# Antibody Fv variants against Rhizobium DnaK

The target is a Rhizobium protein annotated as the molecular chaperone DnaK, or possibly one domain of it. The site spans a helix, the cysteine-bearing loop after it, and a loop and helix near the C-terminus.

Target sequence: MNIVEIKTELEDRRRGLEKRLAMIDSDLGQELDDDSSDRAIETENDEVLIGLERSGREELKAILSALDRIEKGDFGRCVLCGGDIGEPRLAALPFTPYCVECARETAKA

Starting Fv: VH: QVQLVQSGAEVKKPGSSVKVSCKASGGNLKDFTIHWVRQAPGQGLEWMGIINAYFDATYYNQRFKGRVTITADESTSTAYMELSSLRSEDTAVYYCARRPIGIGGRYKLDVWGQGTLVTVSS VL: DIVMTQTPLSLSVTPGQPASISCRSSQSLLDKFGNSRLHWYLQKPGQSPQLLIYEASNRFSGVPDRFSGSGSGTDFTLKISRVEAEDVGVYYCMQNNQLPFTFGQGTKLEIK

Here is the predicted structure of the unmutated complex.
């Protein structure tokens, strides 16, 4: 497992997400100046943008946590049970906070 | 040095609820998980559940899932365990304990609170 | 749930003599990476539990080297090479290989 390469990839992904979220926040911050017709269209776009913001913020939260774990030497451990996540899973999902077992358990909820 | 300080002893009636606090000092609550473990008088240790405050992720032992709620308040660095519908069998000392996420946090509960006696009596 | 069974449940030892405590799990505690997810705690009279051994055989910081742990899979042993008065208390094994985490029943160690 190449930690330096993973860290660089996560930092690049972090920067891209921060830019995307800033753009989404700007769009959501616009006032609805036009009346009923524009409001209906903007409300549907707002629902899509809110969903993208939530998804993006969840991913950013996981990336920031993964970068912190790399810095502290705890990268590769499940944040719930403390078990090892495993190199194959980290190669596919370098920011995942959970081992396979805990990911499965949290998905059932 | 991380320390866990728990709230004081409580006497409760059957059917009521109790909320025990566990304040972490010398560390950031987001850097470790908090486990809750209880011990009835003269009995062994029983694991109740866990919280990771950063992800707001919990897991409850199924024996308590309908009655236990574990939460955390990051602004006060305090975790809480609430046990509802109390019975006399819930009389126990309740402990909080941490597992650090960084180096040295390999699957071990290395810091424990002092314990909180909860007595459930009519 | 993984059941943890300790033997003996009570042990009375003359100071300076060895002691041995067994812990058996209902399922293997070896994870996919070869780590034994079995830990030992001591609860001295009137105190909170304290960690002695993690991952079957690693002594926690500050634990005297007269304590040692061994075993893998389902059978684990805690040994004290020479029991001292300060070793009195209840010893618990604990697994964190599968949620919910579980403890053994405890082994009370007393001095003769």

All structures and outcomes here are predictions, with no measured affinities behind them. Antibody residues are marked heavy or light and numbered sequentially along each chain; unmarked residues are the target's. Each step mutates the best design so far and is compared with it, and only superior variants are carried forward.

## Heavy Y54L / light F33Y

Heavy Tyr54 in CDR-H2 hydrogen-bonds to Lys61 and rests against it and Ser65, while light Phe33 in CDR-L1 lies on Asp84 and Gly86. The double mutant is far inferior by the score. It yields no reliable pose, and this step cannot separate the two mutations.

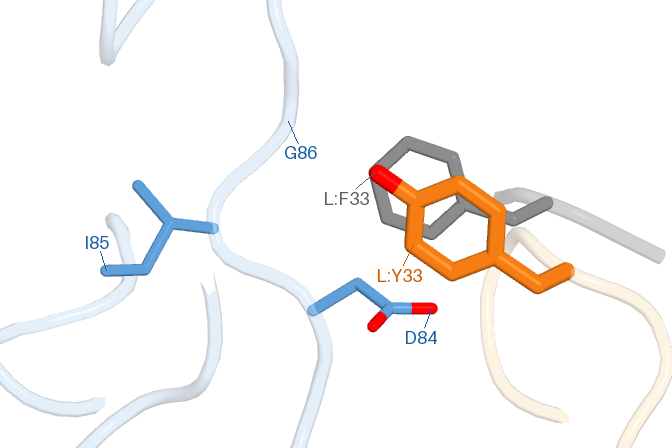
Light F33Y near Asp84, Ile85 and Gly86, with the old side chain gray, the new one orange and target residues blue. The close-ups each come from a single predicted structure, whose polar contacts are dashed; the text follows the consensus of the predictions, so the two can differ.

## Light F33Y

Here the only change is a hydroxyl on the ring contacting Asp84 and Gly86. By the score, the variant is inferior. Its placement is uncertain, but the hydroxyl may be awkward to accommodate in this design.

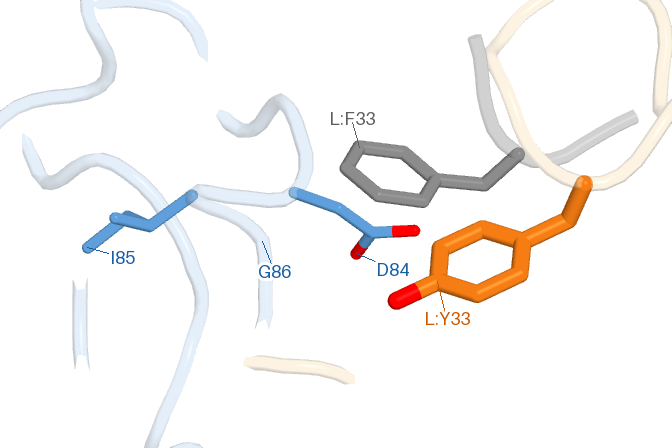
Light F33Y laid onto the earlier pose, beside Asp84, Ile85 and Gly86.

## Light F33K

Lysine replaces the same ring over Asp84 and Gly86, and the result is inferior. No dependable pose emerges. Any attraction to Asp84 apparently fails to make up for the lost aromatic surface.

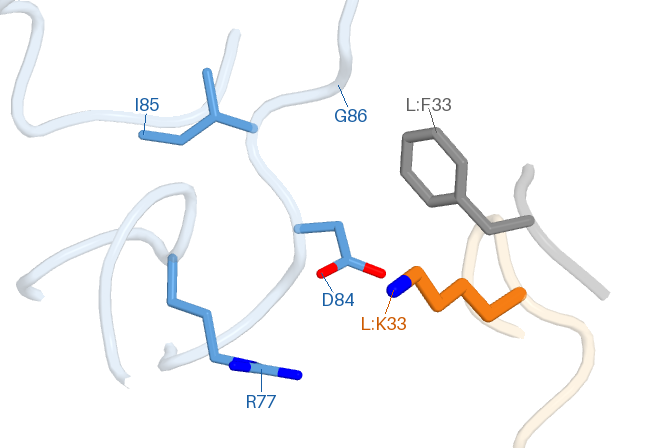
Light F33K with Arg77, Asp84 and Gly86.

## Heavy F55M / light N96L

Heavy Phe55 in CDR-H2 sits among Ala62, Ser65, Val79 and Pro97, and light Asn96 in CDR-L3 grazes Cys81. The pair scores as inferior. The complex is not confidently modelled; methionine may fill the ring's space poorly, but either mutation could be responsible.

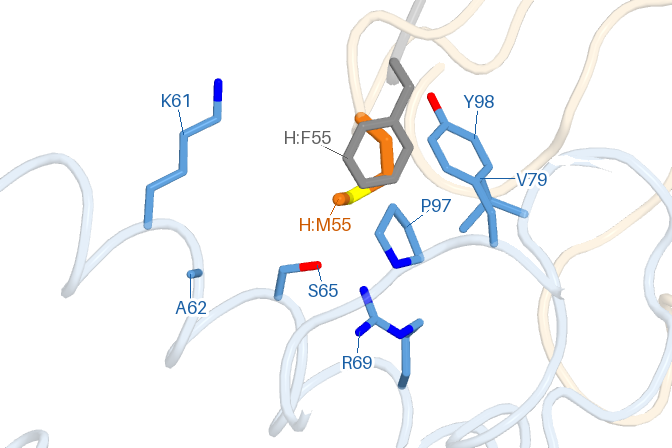
Heavy F55M among Ala62, Ser65, Val79 and Pro97.

## Light K32I

Light Lys32 in CDR-L1 forms a salt bridge with Glu101. Isoleucine in its place proves far inferior. With no trustworthy pose, the likely explanations are the lost charge pair and a branched hydrophobic group in polar surroundings.

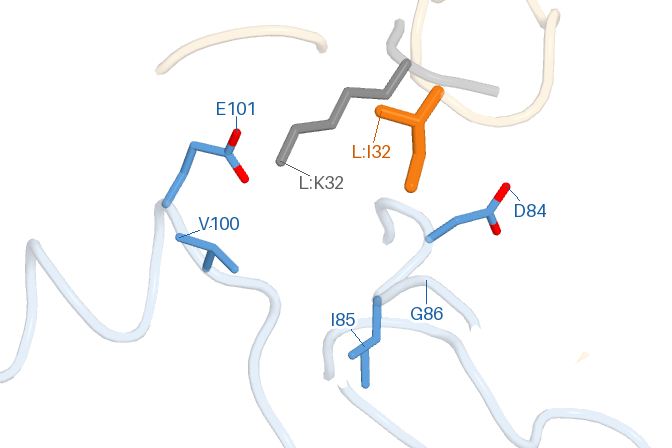
Light K32I laid onto the earlier pose, near Asp84 and Glu101.

## Heavy Y54F

This mutation removes the hydroxyl through which heavy Tyr54 bonds to the Lys61 backbone. The variant is far inferior by the score, and its pose is unresolved. Since the ring remains, the hydroxyl seems important, which would also fit the earlier leucine double mutant.

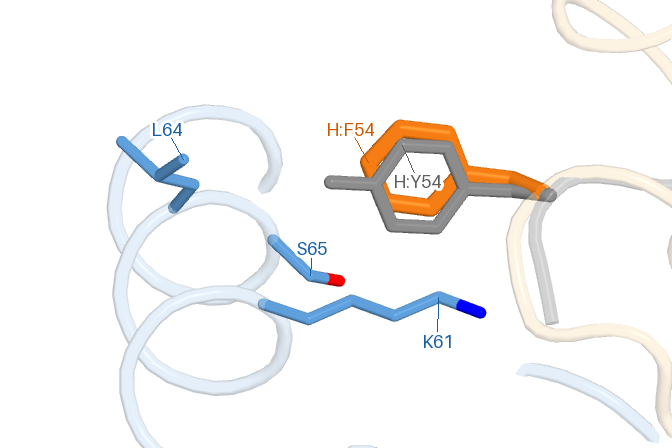
Heavy Y54F beside Lys61, Leu64 and Ser65.

## Heavy A57L

Heavy Ala57 in CDR-H2, in faint contact with Leu80 and Tyr98, becomes leucine. This is inferior by a wide margin. No reliable structure shows why, though the gap may fit only a small side chain.

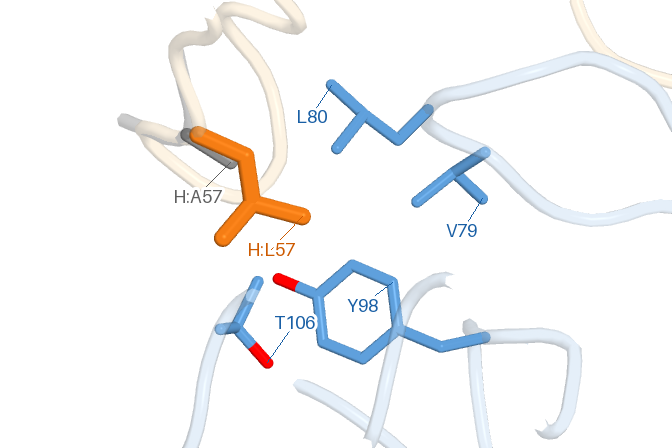
Heavy A57L laid onto the earlier pose, near Leu80 and Tyr98.

## Heavy G104P

Proline replaces heavy Gly104, a CDR-H3 residue with no consistent target contact. The variant is superior by the score and becomes the best design so far. The proline makes no steady contact either, but heavy Gly102 gains a backbone hydrogen bond to Asp74. Proline restricts backbone motion, so it probably holds the loop in a shape suited to that bond.

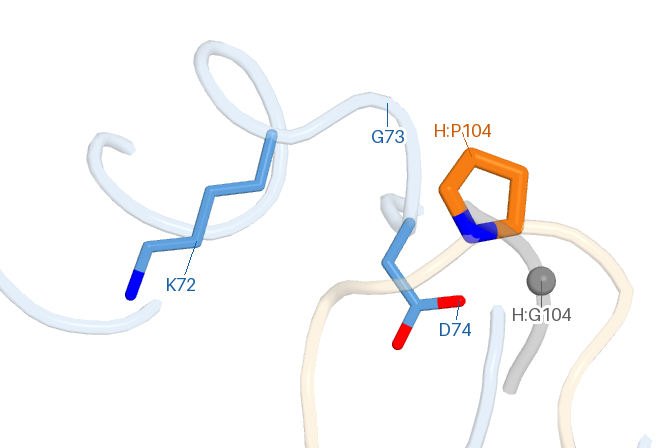
Heavy G104P with Lys72, Gly73 and Asp74.

## Heavy Y59I

Heavy Tyr59 in CDR-H2 leans on Glu105. Isoleucine here is superior and is carried forward. It touches Leu80, Cys102, Glu105 and Thr106, suggesting that a compact branched chain nestles better between loop and helix.

Elsewhere, heavy Thr33 and heavy Arg99 gain hydrogen bonds to the backbones of Val79 and Cys78, respectively. Heavy Tyr107 and light Phe33 lose contact with Arg77, and heavy Asp31 comes near the like-charged Asp68.

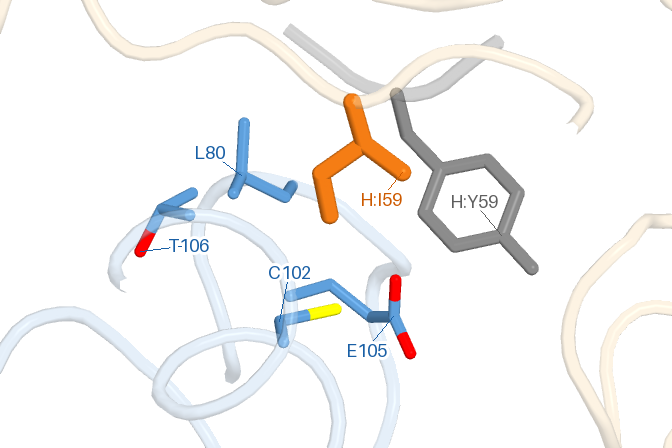
Heavy Y59I among Leu80, Cys102, Glu105 and Thr106.

## Heavy T33W

Heavy Thr33 in CDR-H1 bonds to the Val79 backbone and lies against Leu80. With tryptophan there, the design is far inferior and cannot be placed confidently. The indole likely crowds the target loop while sacrificing the hydroxyl's bond.

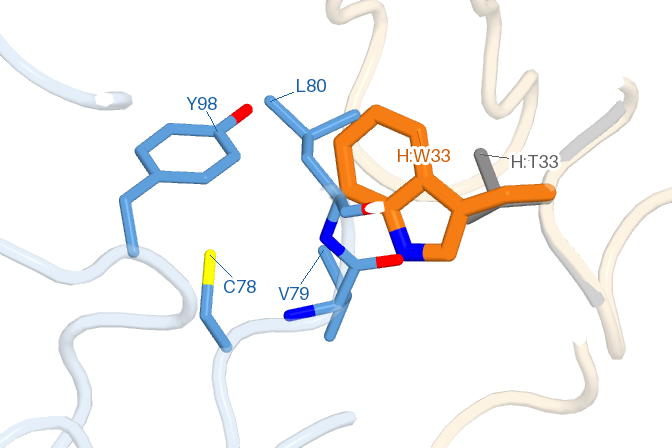
Heavy T33W laid onto the earlier pose, near Val79 and Leu80.

## Light K32S

In the best design so far, light Lys32 no longer has a steady partner. Changing it to serine leaves the score about level. The serine hydrogen-bonds to Asp84, and heavy Tyr107 and light Phe33 regain Arg77, without net benefit. Serine may be tolerated where isoleucine is not because it is small and polar, or because the salt bridge is already gone.

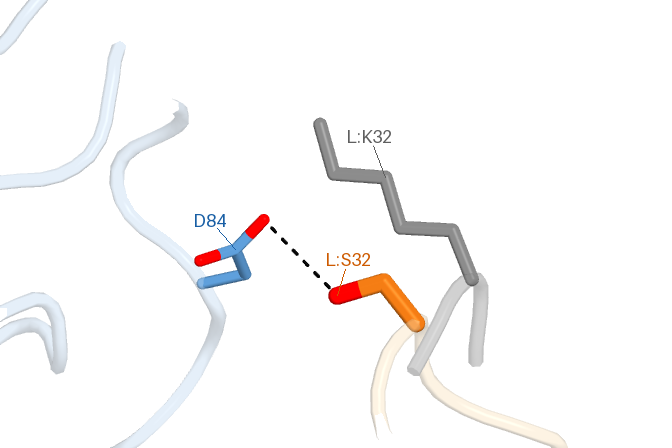
Light K32S beside Asp84, with the old binder laid onto the new pose.

## Light Q98R

Light Gln98 in CDR-L3 only brushes Glu101. Arginine is comparable by the score. It also just skims Glu101, forming no salt bridge, while heavy Tyr54 loses contact with Ser65.

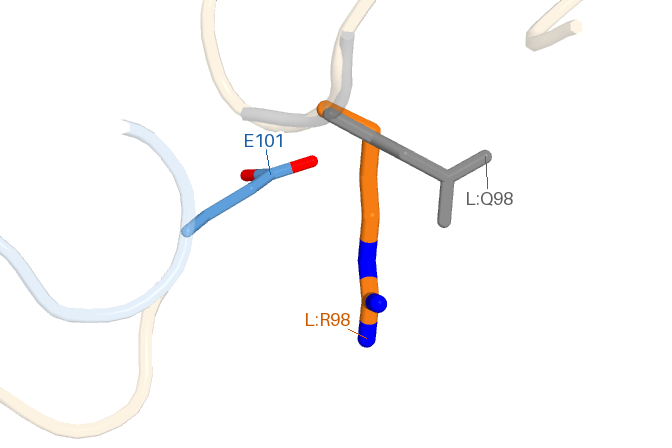
Light Q98R near Glu101.

## Light Q98K

Lysine replaces the same glutamine at the fringe of Glu101, and the score is essentially unchanged. The contact stays marginal, so this position seems too peripheral for charge to help. Heavy Asp31 loses its contacts with Asp68 and Lys72, and heavy Tyr54 its packing against Ser65.

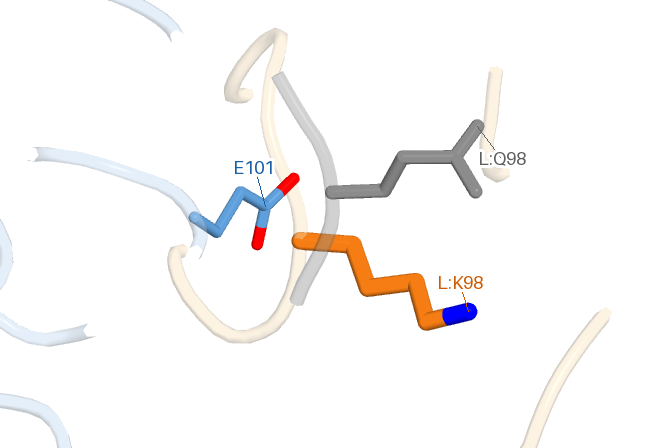
Light Q98K near Glu101.

## Heavy D31Y

Heavy Asp31 in CDR-H1 forms a salt bridge with Lys72 but also sits near the acidic Asp68. Tyrosine there is inferior by the score. It scarcely reaches either residue, so losing the bridge may cost more than relieving the repulsion gains. The previous step loses both without penalty, however, so the ring's bulk may also matter.

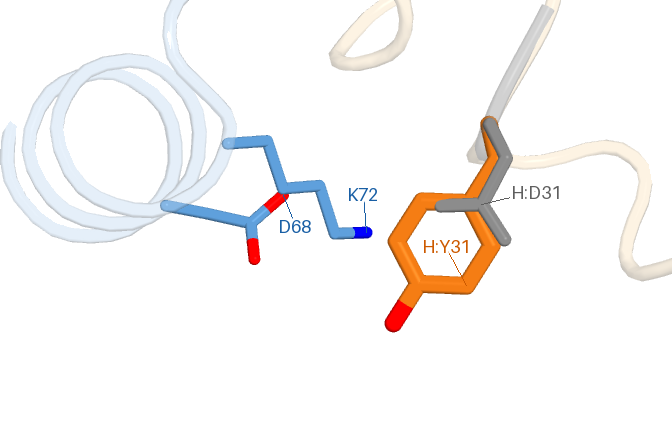
Heavy D31Y with Asp68 and Lys72.

## Heavy R99W

Heavy Arg99 in CDR-H3 bonds to the Cys78 and Val79 backbones and rests on Gly82. Tryptophan scores about the same. It only grazes Cys81, but light Arg37 gains a bond to the Gly82 backbone while nearing the like-charged Arg77. Light Phe33 picks up contact with Arg77 as heavy Arg106 loses it. These exchanges may cancel, suggesting that the arginine's bonds are replaceable.

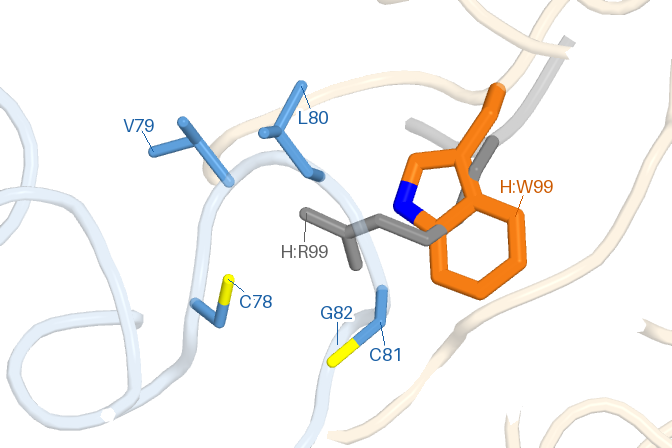
Heavy R99W beside the loop from Cys78 to Gly82.

## Light F33Y with heavy Pro104 and heavy Ile59

Light Phe33 still covers Asp84 and Gly86 when tyrosine is tried in this background. The two designs are roughly equivalent by the score. Tyrosine keeps only the Asp84 contact, heavy Tyr54 leaves Ser65, and heavy Asp31 is no longer near Asp68. The hydroxyl's earlier cost seems to depend on the surrounding design, though the contacts do not show how.

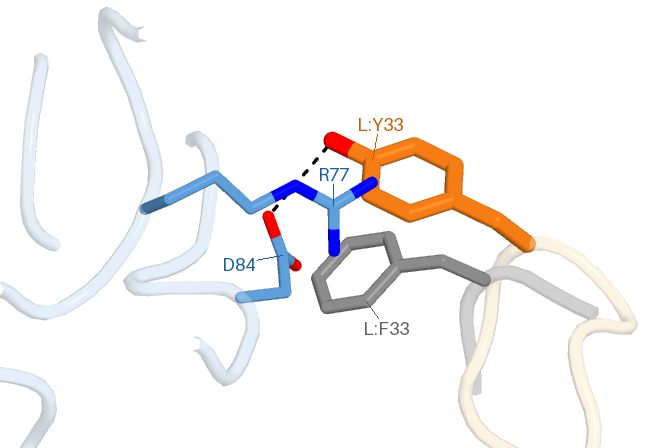
Light F33Y near Arg77 and Asp84, with the old binder laid onto the new pose.

## Heavy I59Y/R99M

Heavy Ile59, which contacts Leu80, Cys102, Glu105 and Thr106, reverts to tyrosine. Heavy Arg99, which bonds to Cys78 and Val79 and touches Gly82, becomes methionine. The combination is superior by the score and is kept.

The pose shifts, with the tyrosine against Glu105 and the methionine just reaching Leu80. Heavy Asn52 takes over from heavy Thr33 in bonding to the Val79 backbone. Heavy Ile103 gains a backbone bond to Asp74, heavy Pro104 settles on Gly73, and heavy Asp31 parts from Asp68 and Lys72.

This variant differs from the earlier heavy G104P design only by heavy R99M, which points to methionine as useful. A flexible, neutral chain smaller than arginine or tryptophan may let CDR-H3 seat more closely.

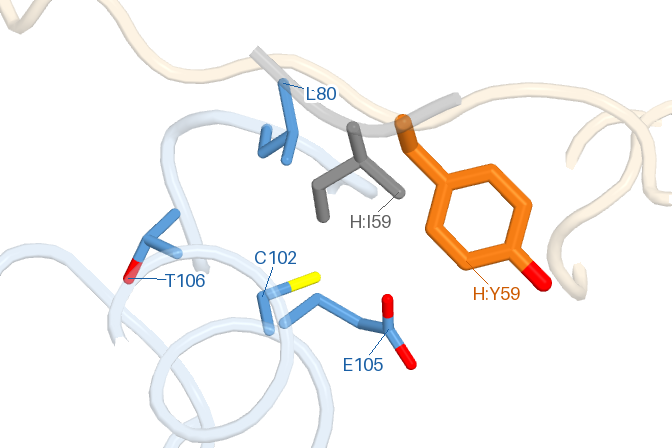
Heavy I59Y among Leu80, Cys102, Glu105 and Thr106.

## Heavy R99M/G104P in the complex

The best design overall carries heavy R99M/G104P. It is far superior to the start by the score, and its interface is predicted with confidence.

Final Fv: VH: QVQLVQSGAEVKKPGSSVKVSCKASGGNLKDFTIHWVRQAPGQGLEWMGIINAYFDATYYNQRFKGRVTITADESTSTAYMELSSLRSEDTAVYYCARMPIGIPGRYKLDVWGQGTLVTVSS VL: DIVMTQTPLSLSVTPGQPASISCRSSQSLLDKFGNSRLHWYLQKPGQSPQLLIYEASNRFSGVPDRFSGSGSGTDFTLKISRVEAEDVGVYYCMQNNQLPFTFGQGTKLEIK

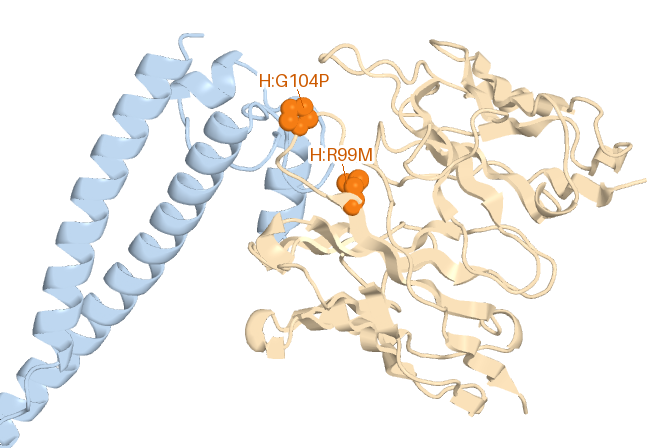
The whole final complex, target pale blue and binder pale orange, with side chains that differ from the start as orange spheres.

## What the predictions favor

In CDR-H2, the predictions favor heavy Tyr54, hydroxyl included, against Lys61, and the heavy Phe55 ring between the helix, Val79 and Pro97. Heavy Asn52 supplies a polar bond to the Val79 backbone, while heavy Ile50 and the small heavy Ala57 meet Leu80. Near Glu105, heavy position 59 can take isoleucine or tyrosine, depending on the background.

In CDR-H3, they favor methionine at heavy 99 and proline at heavy 104, with the loop backbone and heavy Tyr107 bonding to Asp74. The light chain completes the modelled interface: light Asp31 pairs with Arg77, the aromatic light Phe33 covers Arg77 and Asp84, and the hydrophobic light Leu99 and light Phe101 meet Cys81.

The predictions disfavor bulky replacements at heavy 31, 33 and 57, loss of the heavy Tyr54 hydroxyl, isoleucine at light 32 and lysine at light 33. A positive charge at light 98 brings no expected gain in binding.